Fitting a minibinder to a gamma-glutamylcyclotransferase family protein

An arginine stands on a helix near the end of the target chain, offering a partner both a positive charge and a long flank to lean against. Beside it lies a patch of methionine and aromatic side chains, and beyond that a loop with both charged and oily residues. The target is a gamma-glutamylcyclotransferase family protein from Actinomycetes, possibly just one domain of it, and the binder is a 94-residue minibinder. All structures and outcomes here are computed predictions, unverified by measurement.

Target sequence: MSHDRPRLAQAPQRLFVYGSLTFPGVLAVLLGRVPQLTPGAATGWRAAALRDRLFPGLVPAAGGGSPQVVKGQVVAGLSAAEWAILDDFEGPLYDLRRLRLDDGTTAHAYVCTADTLVLDTDWDRAAFAAGHLSSYLSMCSGWLARSTVPGA

Starting binder: GERRAEREQEAADRLRYTLGRNRLSRAFRAFEERLAGPEHRELLARVRELRRELEAVRELPLIEGLRRIDSIDRRIYKIYFNNYMLYPGLEQYF

Predicted complex (target, then binder):
């Protein structure tokens, strides 16, 4: 049986977010509600700045020295329609992978596969919030208005 | 009754077609101006492919043309969104 969204064939339950989806306002625009959010962290990963993008990419941290930890939120209770919206929103720069979080639980996360876009600097969430979040919310609204996902 | 409603719907569809095509034509021109540098060659090629699709819409029946315009709009908006830092001032086309 073919699936319209191959990444979702894994039947993911929990989503670890680390970039723009950590903002409740972004989730509210995209989903019409703020789903359950709880803090989460993943050792061995970093939220890298991406060339010419407002949003980050999750990539393995470089070896050596102290291990890096990426902090984010675990999103729970997403419906199938809500998963479809978020999967379509994330698009082709990412793969959906299962991660072990620092509390020992498992969640899926969108991991960046576009290696040539990944910068050596980490994404600056506070700078994004201060300088770009308002425009980003407008862009999310524009994206949603154009979405073909049922229920969007 | 129904003939009048059908004519009114067709007129609305033709207006939407004209406005949509003109807006996207302006957007594509603006995108291509931003992407003129050699560092943007791959992205420019994607944008030009969509522009060629838009030019071909004129050969389609009205309803099929409208669907194609909507598809092109979604795809160029995604490029705009994902590359926002390259396109200051393009918001007005979306």
């Amino acid at each position: 049986m073919s699936h319209d969204r191959p990444r979702l064939a894994q039947a993911p339950q929990r989503l670890f977010v680390y970039g723009s989806l950590t903002f409740p306002g972004v989730l509210a625009v995209l989903l019409g509600r703020v789903p359950q959010l709880t803090p989460g962290a993943a050792t061995g990963w970093r939220a890298a700045a991406l060339r010419d993008r407002l949003f980050p990419g999750l990539v393995p941290a470089a070896g050596g020295g102290s291990p890096q930890v990426v902090k984010g939120q675990v999103v729970a209770g997403l419906s199938a329609a809500e998963w479809a919206i978020l999967d379509d929103f994330e698009g082709p720069l990412y793969d959906l992978r299962r991660l072990r979080l620092d509390d020992g639980t498992t969640a899926h996360a969108y991991v960046c596969t576009a290696d040539t876009l990944v910068l050596d600097t980490d994404w600056d969430r506070a700078a994004f919030a201060a300088g770009h979040l308002s425009s980003y919310l407008s862009m999310c609204s524009g994206w949603l208005a154009r979405s073909t996902v049922p229920g969007a | 009754g129904e003939r009048r409603a059908e004519r009114e719907q067709e007129a609305a569809d033709r207006l939407r077609y004209t406005l949509g095509r003109n807006r996207l034509s302006r957007a594509f021109r603006a995108f291509e101006e931003r992407l003129a540098g050699p560092e943007h060659r791959e992205l420019l090629a994607r944008v030009r492919e969509l522009r060629r699709e838009l030019e071909a819409v004129r050969e389609l029946p009205l309803i099929e043309g409208l669907r194609r315009i909507d598809s092109i709009d979604r795809r160029i908006y995604k490029i705009y969104f994902n590359n926002y830092m390259l396109y200051p001032g393009l918001e007005q086309y979306f």

The binder approaches mainly through its third helix. Its Asp73, Arg74 and Tyr77 gather around that arginine, the target's Arg146, joined by Phe94 at the binder's tip. Further along the helix, Phe81 meets the patch around the target's Met139, and residues 82 to 86 face the target loop spanning Asp52 to Phe55.

Each design is built on, and compared with, the best one so far, called the reference. Replacements always refer to the binder.

Q: What does Arg23→Trp/Phe81→Arg do to the starting binder?

A: Computed binding goes down sharply, and no reliable pose emerges. Arg23, on the first helix, sits near the target's like-charged Arg146, so removing its charge looks harmless. Phe81, however, rests against the target's Phe89, Tyr136, Met139 and Cys140. Putting a charge into that oily patch is the likelier problem, though the replacements are not tested separately.

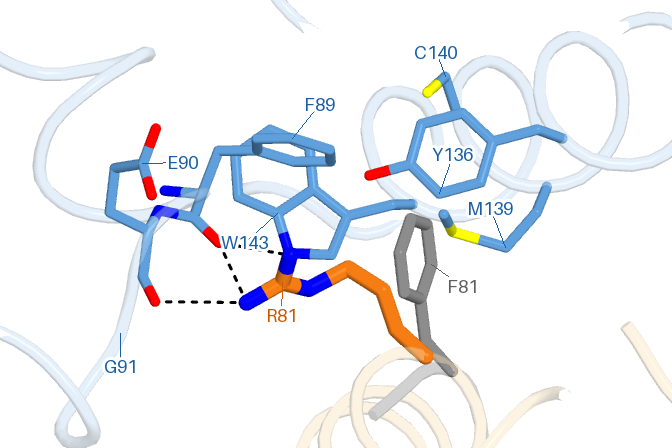
Phe81→Arg near the target's Phe89, Tyr136, Met139 and Cys140, with the old side chain gray, the new one orange and target residues blue. The close-ups each come from a single predicted structure, whose polar contacts are dashed; the description keeps to bonds found in a majority of the models.

Q: How does Tyr77→Gln/Asn82→Ser fare?

A: There is a large drop in computed binding, and the binder's placement becomes uncertain. Tyr77 lies over the target's Gly142, Trp143 and Arg146 and hydrogen-bonds to the backbone of Met139. Glutamine can form hydrogen bonds but has no ring to cover that surface. Serine may also offer less than Asn82, which touches the target's Phe55 and bonds to Arg53 through its own backbone.

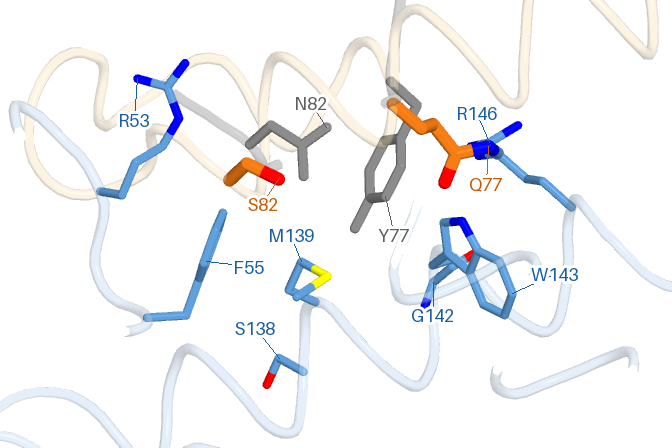
Tyr77→Gln/Asn82→Ser with the target's Arg53, Phe55, Met139, Gly142, Trp143 and Arg146.

Q: What happens with Lys78→Arg/Asn82→Asp?

A: Computed binding goes up, and this design becomes the reference. Lys78 only grazes the target's Pro92, whereas arginine hydrogen-bonds to the backbone of Asp88 and Phe89. Its broad, flat end is well suited to reaching neighboring carbonyls. Asp82 keeps the asparagine's contacts with the target's Arg53 and Phe55, and its charge may suit that arginine. The new bonds are a plausible cause, but either replacement could contribute.

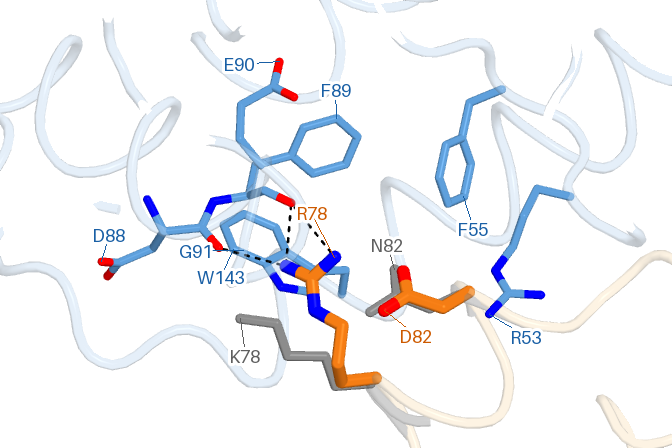
Lys78→Arg/Asn82→Asp with the target's Arg53, Phe55, Asp88 and Phe89.

Q: And Asp73→Glu/Tyr80→Pro?

A: Computed binding goes down a long way, leaving no trustworthy pose. Asp73 forms a salt bridge with the target's Arg146, and glutamate keeps the charge on a longer arm. Tyr80 only brushes the target's Met139 in this reference, but it sits within the third helix. Proline lacks the backbone hydrogen a helix relies on, so it may distort the whole binding face.

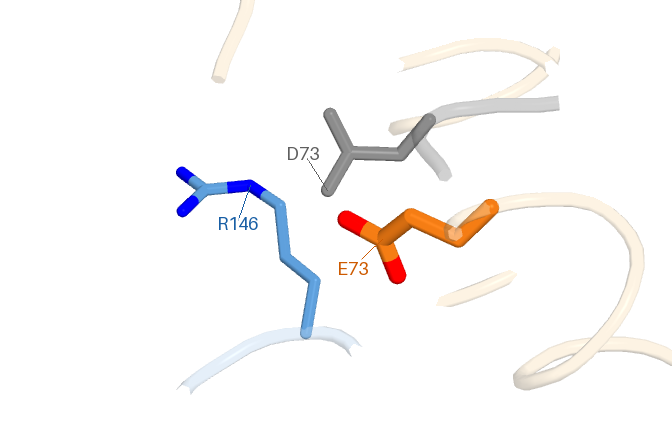
Asp73→Glu beside the target's Arg146.

Q: Where does Met85→Ile/Pro88→Arg lead?

A: To a rise in computed binding, so both replacements are carried forward in a new reference. Ile85 lies against the same target residues as the methionine, Asp52, Arg53 and Leu54, while the binder's Leu86 loses touch with Asp52. Position 88, in a binder loop, has no lasting target contact before or after. The contacts do not explain the gain, though a less flexible side chain at 85 might help.

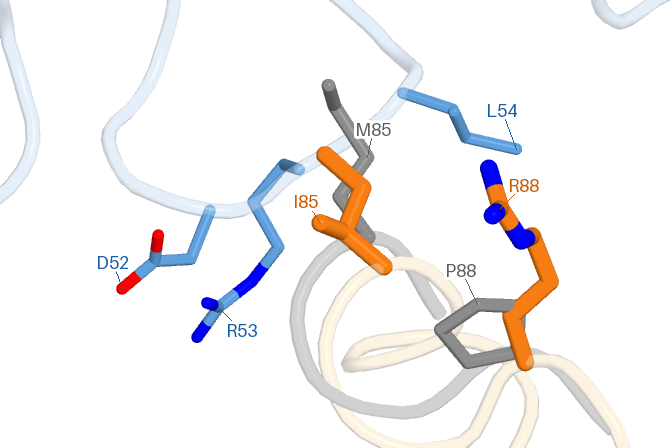
Met85→Ile/Pro88→Arg with the target's Asp52, Arg53 and Leu54.

Q: What is the effect of Asp82→Gln/Phe94→Glu?

A: Computed binding goes down steeply. Gln82 preserves the contacts with the target's Arg53 and Phe55, and the binder's Arg78 even gains a salt bridge to Asp88. But Phe94 leans on the target's Arg146 and bonds to it through its backbone, and Glu94 does neither. An opposite charge seems a poor substitute for a ring here, although losing the charge at 82 may also matter.

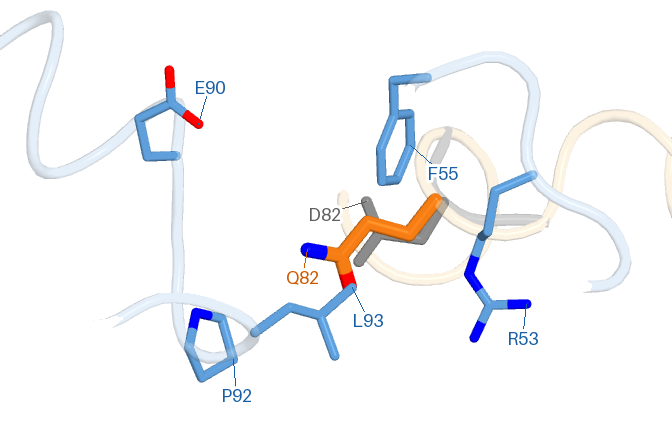
Asp82→Gln near the target's Arg53 and Phe55.

Q: What comes of Arg74→Leu/Tyr77→Ala?

A: A heavy fall in computed binding, with no dependable pose. Arg74 rests on the target's Arg146 and Thr148, and leucine is shorter and nonpolar. Alanine removes both the ring and the hydroxyl of Tyr77, probably leaving the surface over the target's Gly142 bare. The result echoes the design with glutamine at 77.

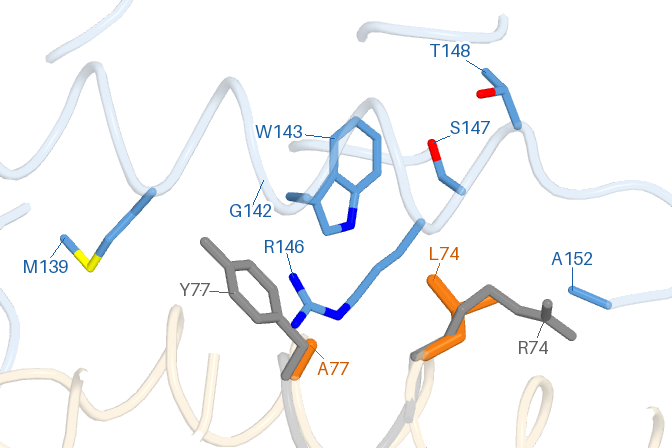
Arg74→Leu/Tyr77→Ala with the target's Gly142, Trp143, Arg146 and Thr148.

Q: How does Asp73→Asn/Phe94→Tyr compare?

A: Computed binding goes down. Asparagine has nearly the shape of aspartate but no charge, and the salt bridge to the target's Arg146 dwindles to a faint touch. Tyr94 retains both the packing and the backbone bond to that arginine, which points toward position 73 as the cause. Elsewhere, the binder's Tyr80 slips off the target's Met139, and Ile85 off Arg53.

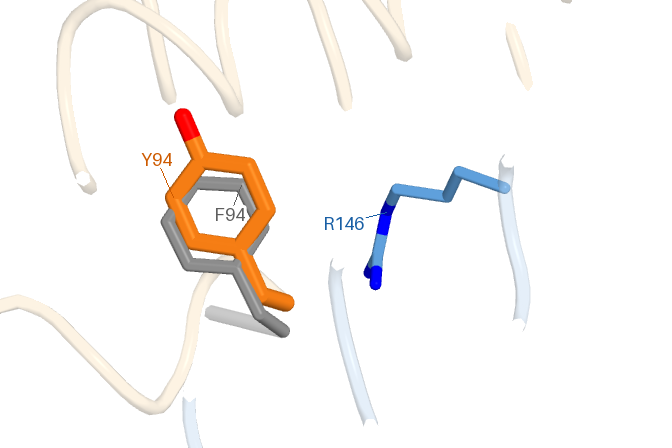
Phe94→Tyr beside the target's Arg146.

Q: What about Tyr80→Ser/Phe81→Val?

A: The design loses a great deal of computed binding and cannot be placed with confidence. In the reference, both rings press on the target's Met139, and Phe81 also reaches Phe89, Tyr136 and Cys140. Valine is hydrophobic but much shorter, and serine is small and polar. Together they probably leave too little bulk to cover the patch.

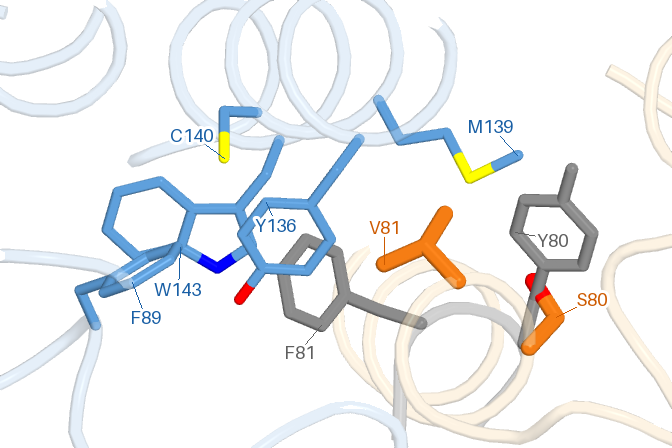
Tyr80→Ser/Phe81→Val with the target's Phe89, Tyr136, Met139 and Cys140.

Q: What does Asp73→Arg/Ile85→Asp bring?

A: Computed binding goes far down, and the binder adopts a different pose. Position 73, now carrying the same charge as its former partner Arg146, instead forms a salt bridge and a hydrogen bond with the target's Asp88 and touches Gly91 and Pro92. Asp85 has no stable contact, where isoleucine lay along the target's Asp52 to Leu54. Charge repulsion at either position could drive the move, and the new salt bridge does not compensate.

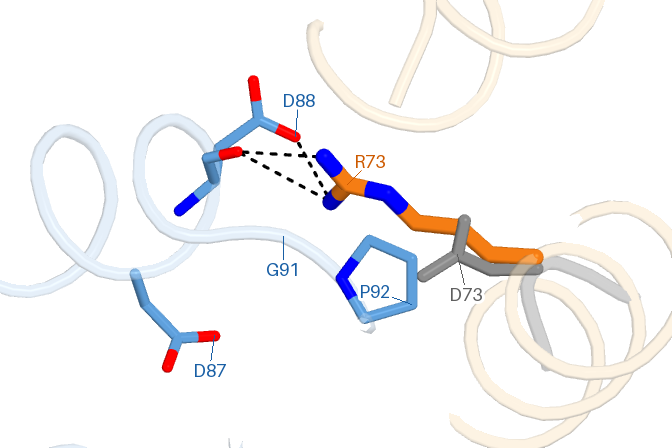
Asp73→Arg with the target's Asp87, Asp88, Gly91 and Pro92, the old binder overlaid on the new pose.

Q: What follows from Tyr84→Asp/Phe94→Tyr?

A: A large decline in computed binding. Tyr84 spans the target's Leu54 and Met139. Asp84 still touches Leu54 and meets Asp52, including a bond between their backbones, but gives up Met139. The binder's Tyr87 moves onto Leu54 and Met139, while Ile85 loses its hold on the target loop and Tyr94 lacks the backbone bond to Arg146. A small acid seems ill suited to bridging oily side chains, though Tyr94 may share the cost.

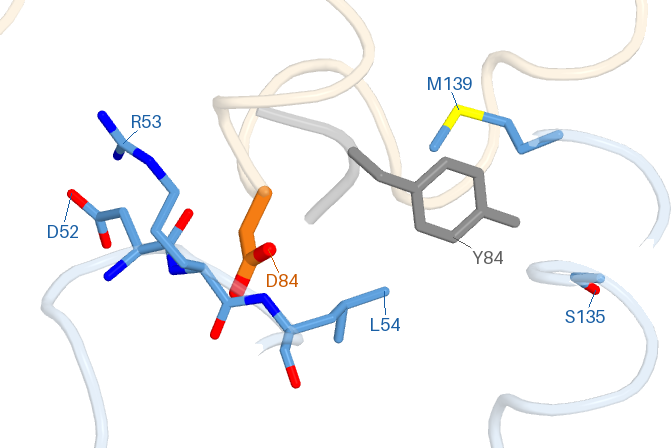
Tyr84→Asp near the target's Asp52, Leu54 and Met139.

Q: How does the binder respond to Asp73→Phe/Tyr77→Leu?

A: Computed binding goes down greatly, and no clear pose remains. Phenylalanine cannot reproduce the salt bridge to the target's Arg146. Leucine offers neither the flat face that Tyr77 lays over the target's Gly142 nor its hydrogen bond to Met139. Hydrophobic bulk alone appears not to satisfy this end of the site.

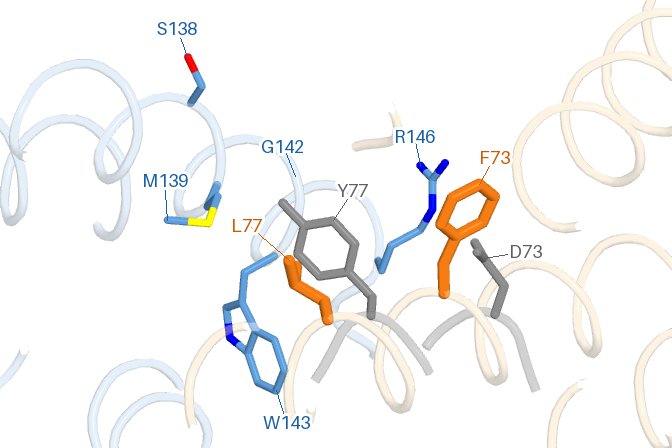
Asp73→Phe/Tyr77→Leu with the target's Met139, Gly142, Trp143 and Arg146.

Q: And if the pair is Asp73→Phe/Arg78→Lys?

A: Again computed binding goes down sharply, without a credible pose. Lysine probably gives up the arginine's bonds to the backbone of the target's Asp88 and Phe89. Yet the starting binder has a defined pose with Lys78, so suspicion falls more on Phe73 and the missing salt bridge to Arg146.

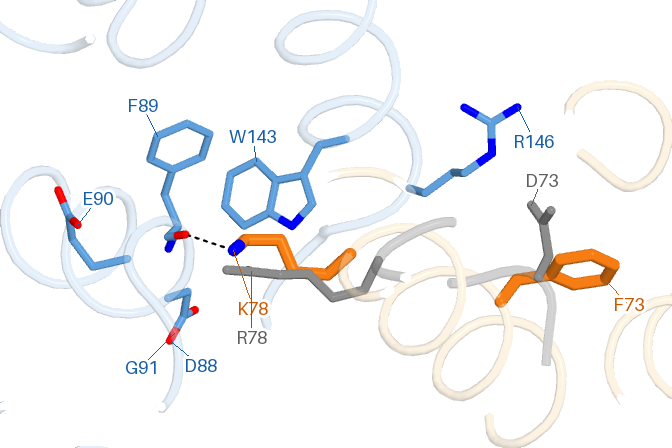
Asp73→Phe/Arg78→Lys with the target's Asp88, Phe89 and Arg146.

Q: What does Arg74→Glu/Tyr80→Val change?

A: It lowers computed binding. Glutamate might seem a natural partner for the target's Arg146, but it only skims that residue and Ser147, whereas Arg74 lies against Arg146 and Thr148. Val80 falls short of the target's Met139, and the binder's Phe94 stops packing on Arg146. Reach may count for more than charge at 74, though the loss at 80 clouds the comparison.

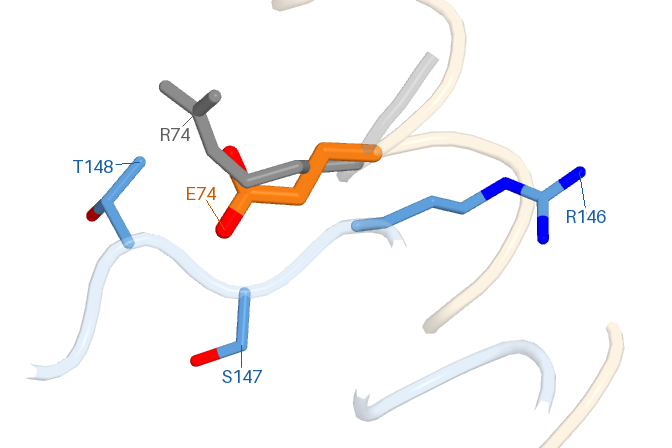
Arg74→Glu near the target's Arg146, Ser147 and Thr148.

Q: How does Arg74→Ala/Phe81→Leu turn out?

A: Computed binding goes down by a wide margin. Ala74 hardly reaches the target's Arg146, and the binder's Phe94 again loses its packing there. Leu81 keeps the target's Met139 and picks up Trp143, but lets go of Phe89, Tyr136 and Cys140. Both regions of the interface thin out, so the cost cannot be assigned to one.

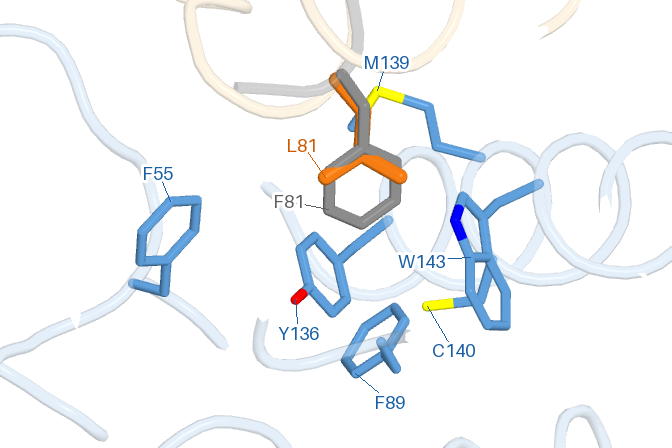
Phe81→Leu with the target's Phe89, Tyr136, Met139, Cys140 and Trp143.

Q: What happens with Phe81→Leu/Phe94→Tyr?

A: The drop in computed binding is large here too. This time Leu81 touches the target's Phe89, Tyr136, Met139 and Trp143, missing Cys140, while Tyr94 packs on Arg146 without the backbone bond. Both designs with Leu81 fall far, which suggests that a flat ring fits this aromatic patch better than a branched chain, although neither isolates the replacement.

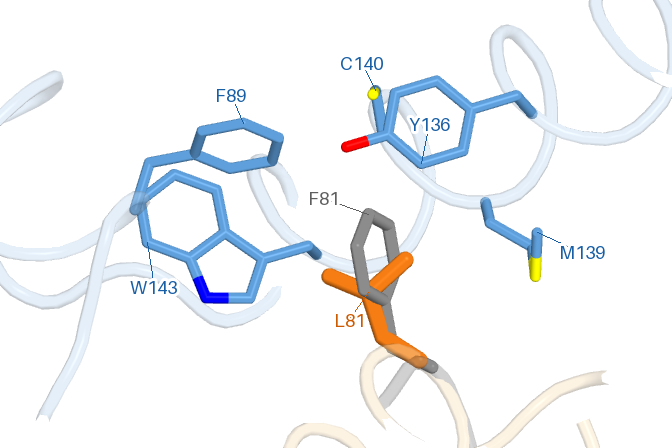
Phe81→Leu among the target's Phe89, Tyr136, Met139, Cys140 and Trp143.

Q: What does Gly37→Thr/Tyr87→Leu do?

A: Computed binding goes up, making this design the reference. Position 37 is in a binder loop and 87 is on the third helix, and neither holds a steady contact with the target before or after. Contacts give no explanation, and an effect on the binder's own fold is only a guess.

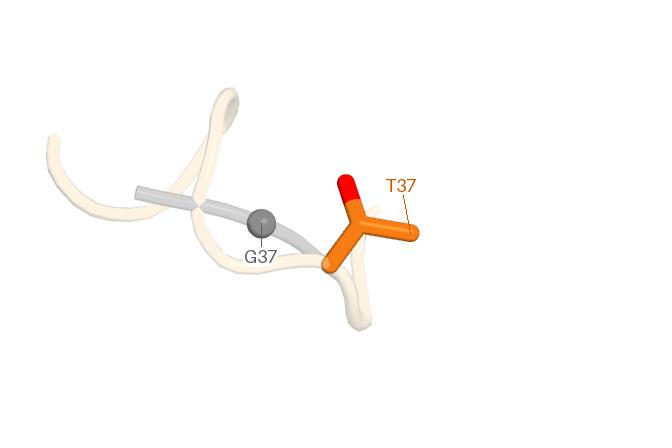
Gly37→Thr, with no target residue close enough to be drawn.

That design is the best overall, with computed binding far above the start and a confidently predicted interface. It carries Gly37→Thr/Lys78→Arg/Asn82→Asp/Met85→Ile/Tyr87→Leu/Pro88→Arg.

Final binder: GERRAEREQEAADRLRYTLGRNRLSRAFRAFEERLATPEHRELLARVRELRRELEAVRELPLIEGLRRIDSIDRRIYRIYFDNYILLRGLEQYF

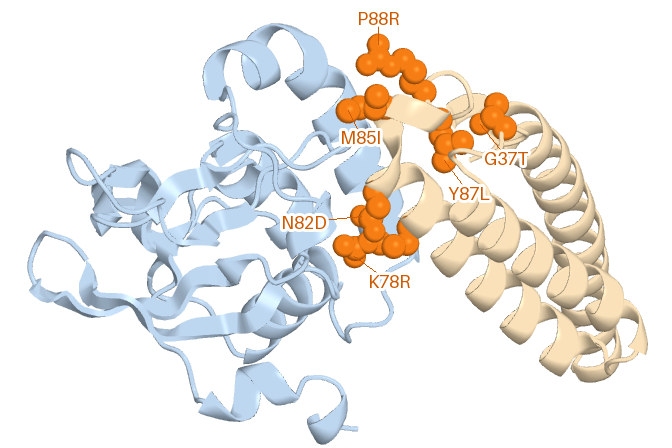
The whole final complex, with the target pale blue, the binder pale orange and the side chains that differ from the start as orange spheres.

So what does this target want? Since every replacement comes in a pair, the preferences for single positions are inferences. Around the target's Arg146, the predictions favor a short acid at binder position 73 for the salt bridge, a long arginine at 74 and a phenylalanine at 94 for packing. They favor tyrosine at 77, covering the target's Gly142 and Trp143 while bonding to the backbone of Met139.

In the middle of the site, they favor phenylalanine at 81 against the target's Phe89, Tyr136, Met139 and Cys140, with tyrosines at 80 and 84 also resting on Met139. At the edges, the preferred binder has Arg78 bonding to the target backbone from Asp88 to Glu90, Asp82 and Asn83 hydrogen-bonding to Arg53, and a hydrophobic Ile85 along Asp52 to Leu54.

The predictions argue against shrinking the aromatic side chains, putting charges at 81, 84 or 85, removing the acid at 73, and placing proline within the binding helix. They also discourage trading a well-packed side chain for an acid merely because the target's arginine is nearby.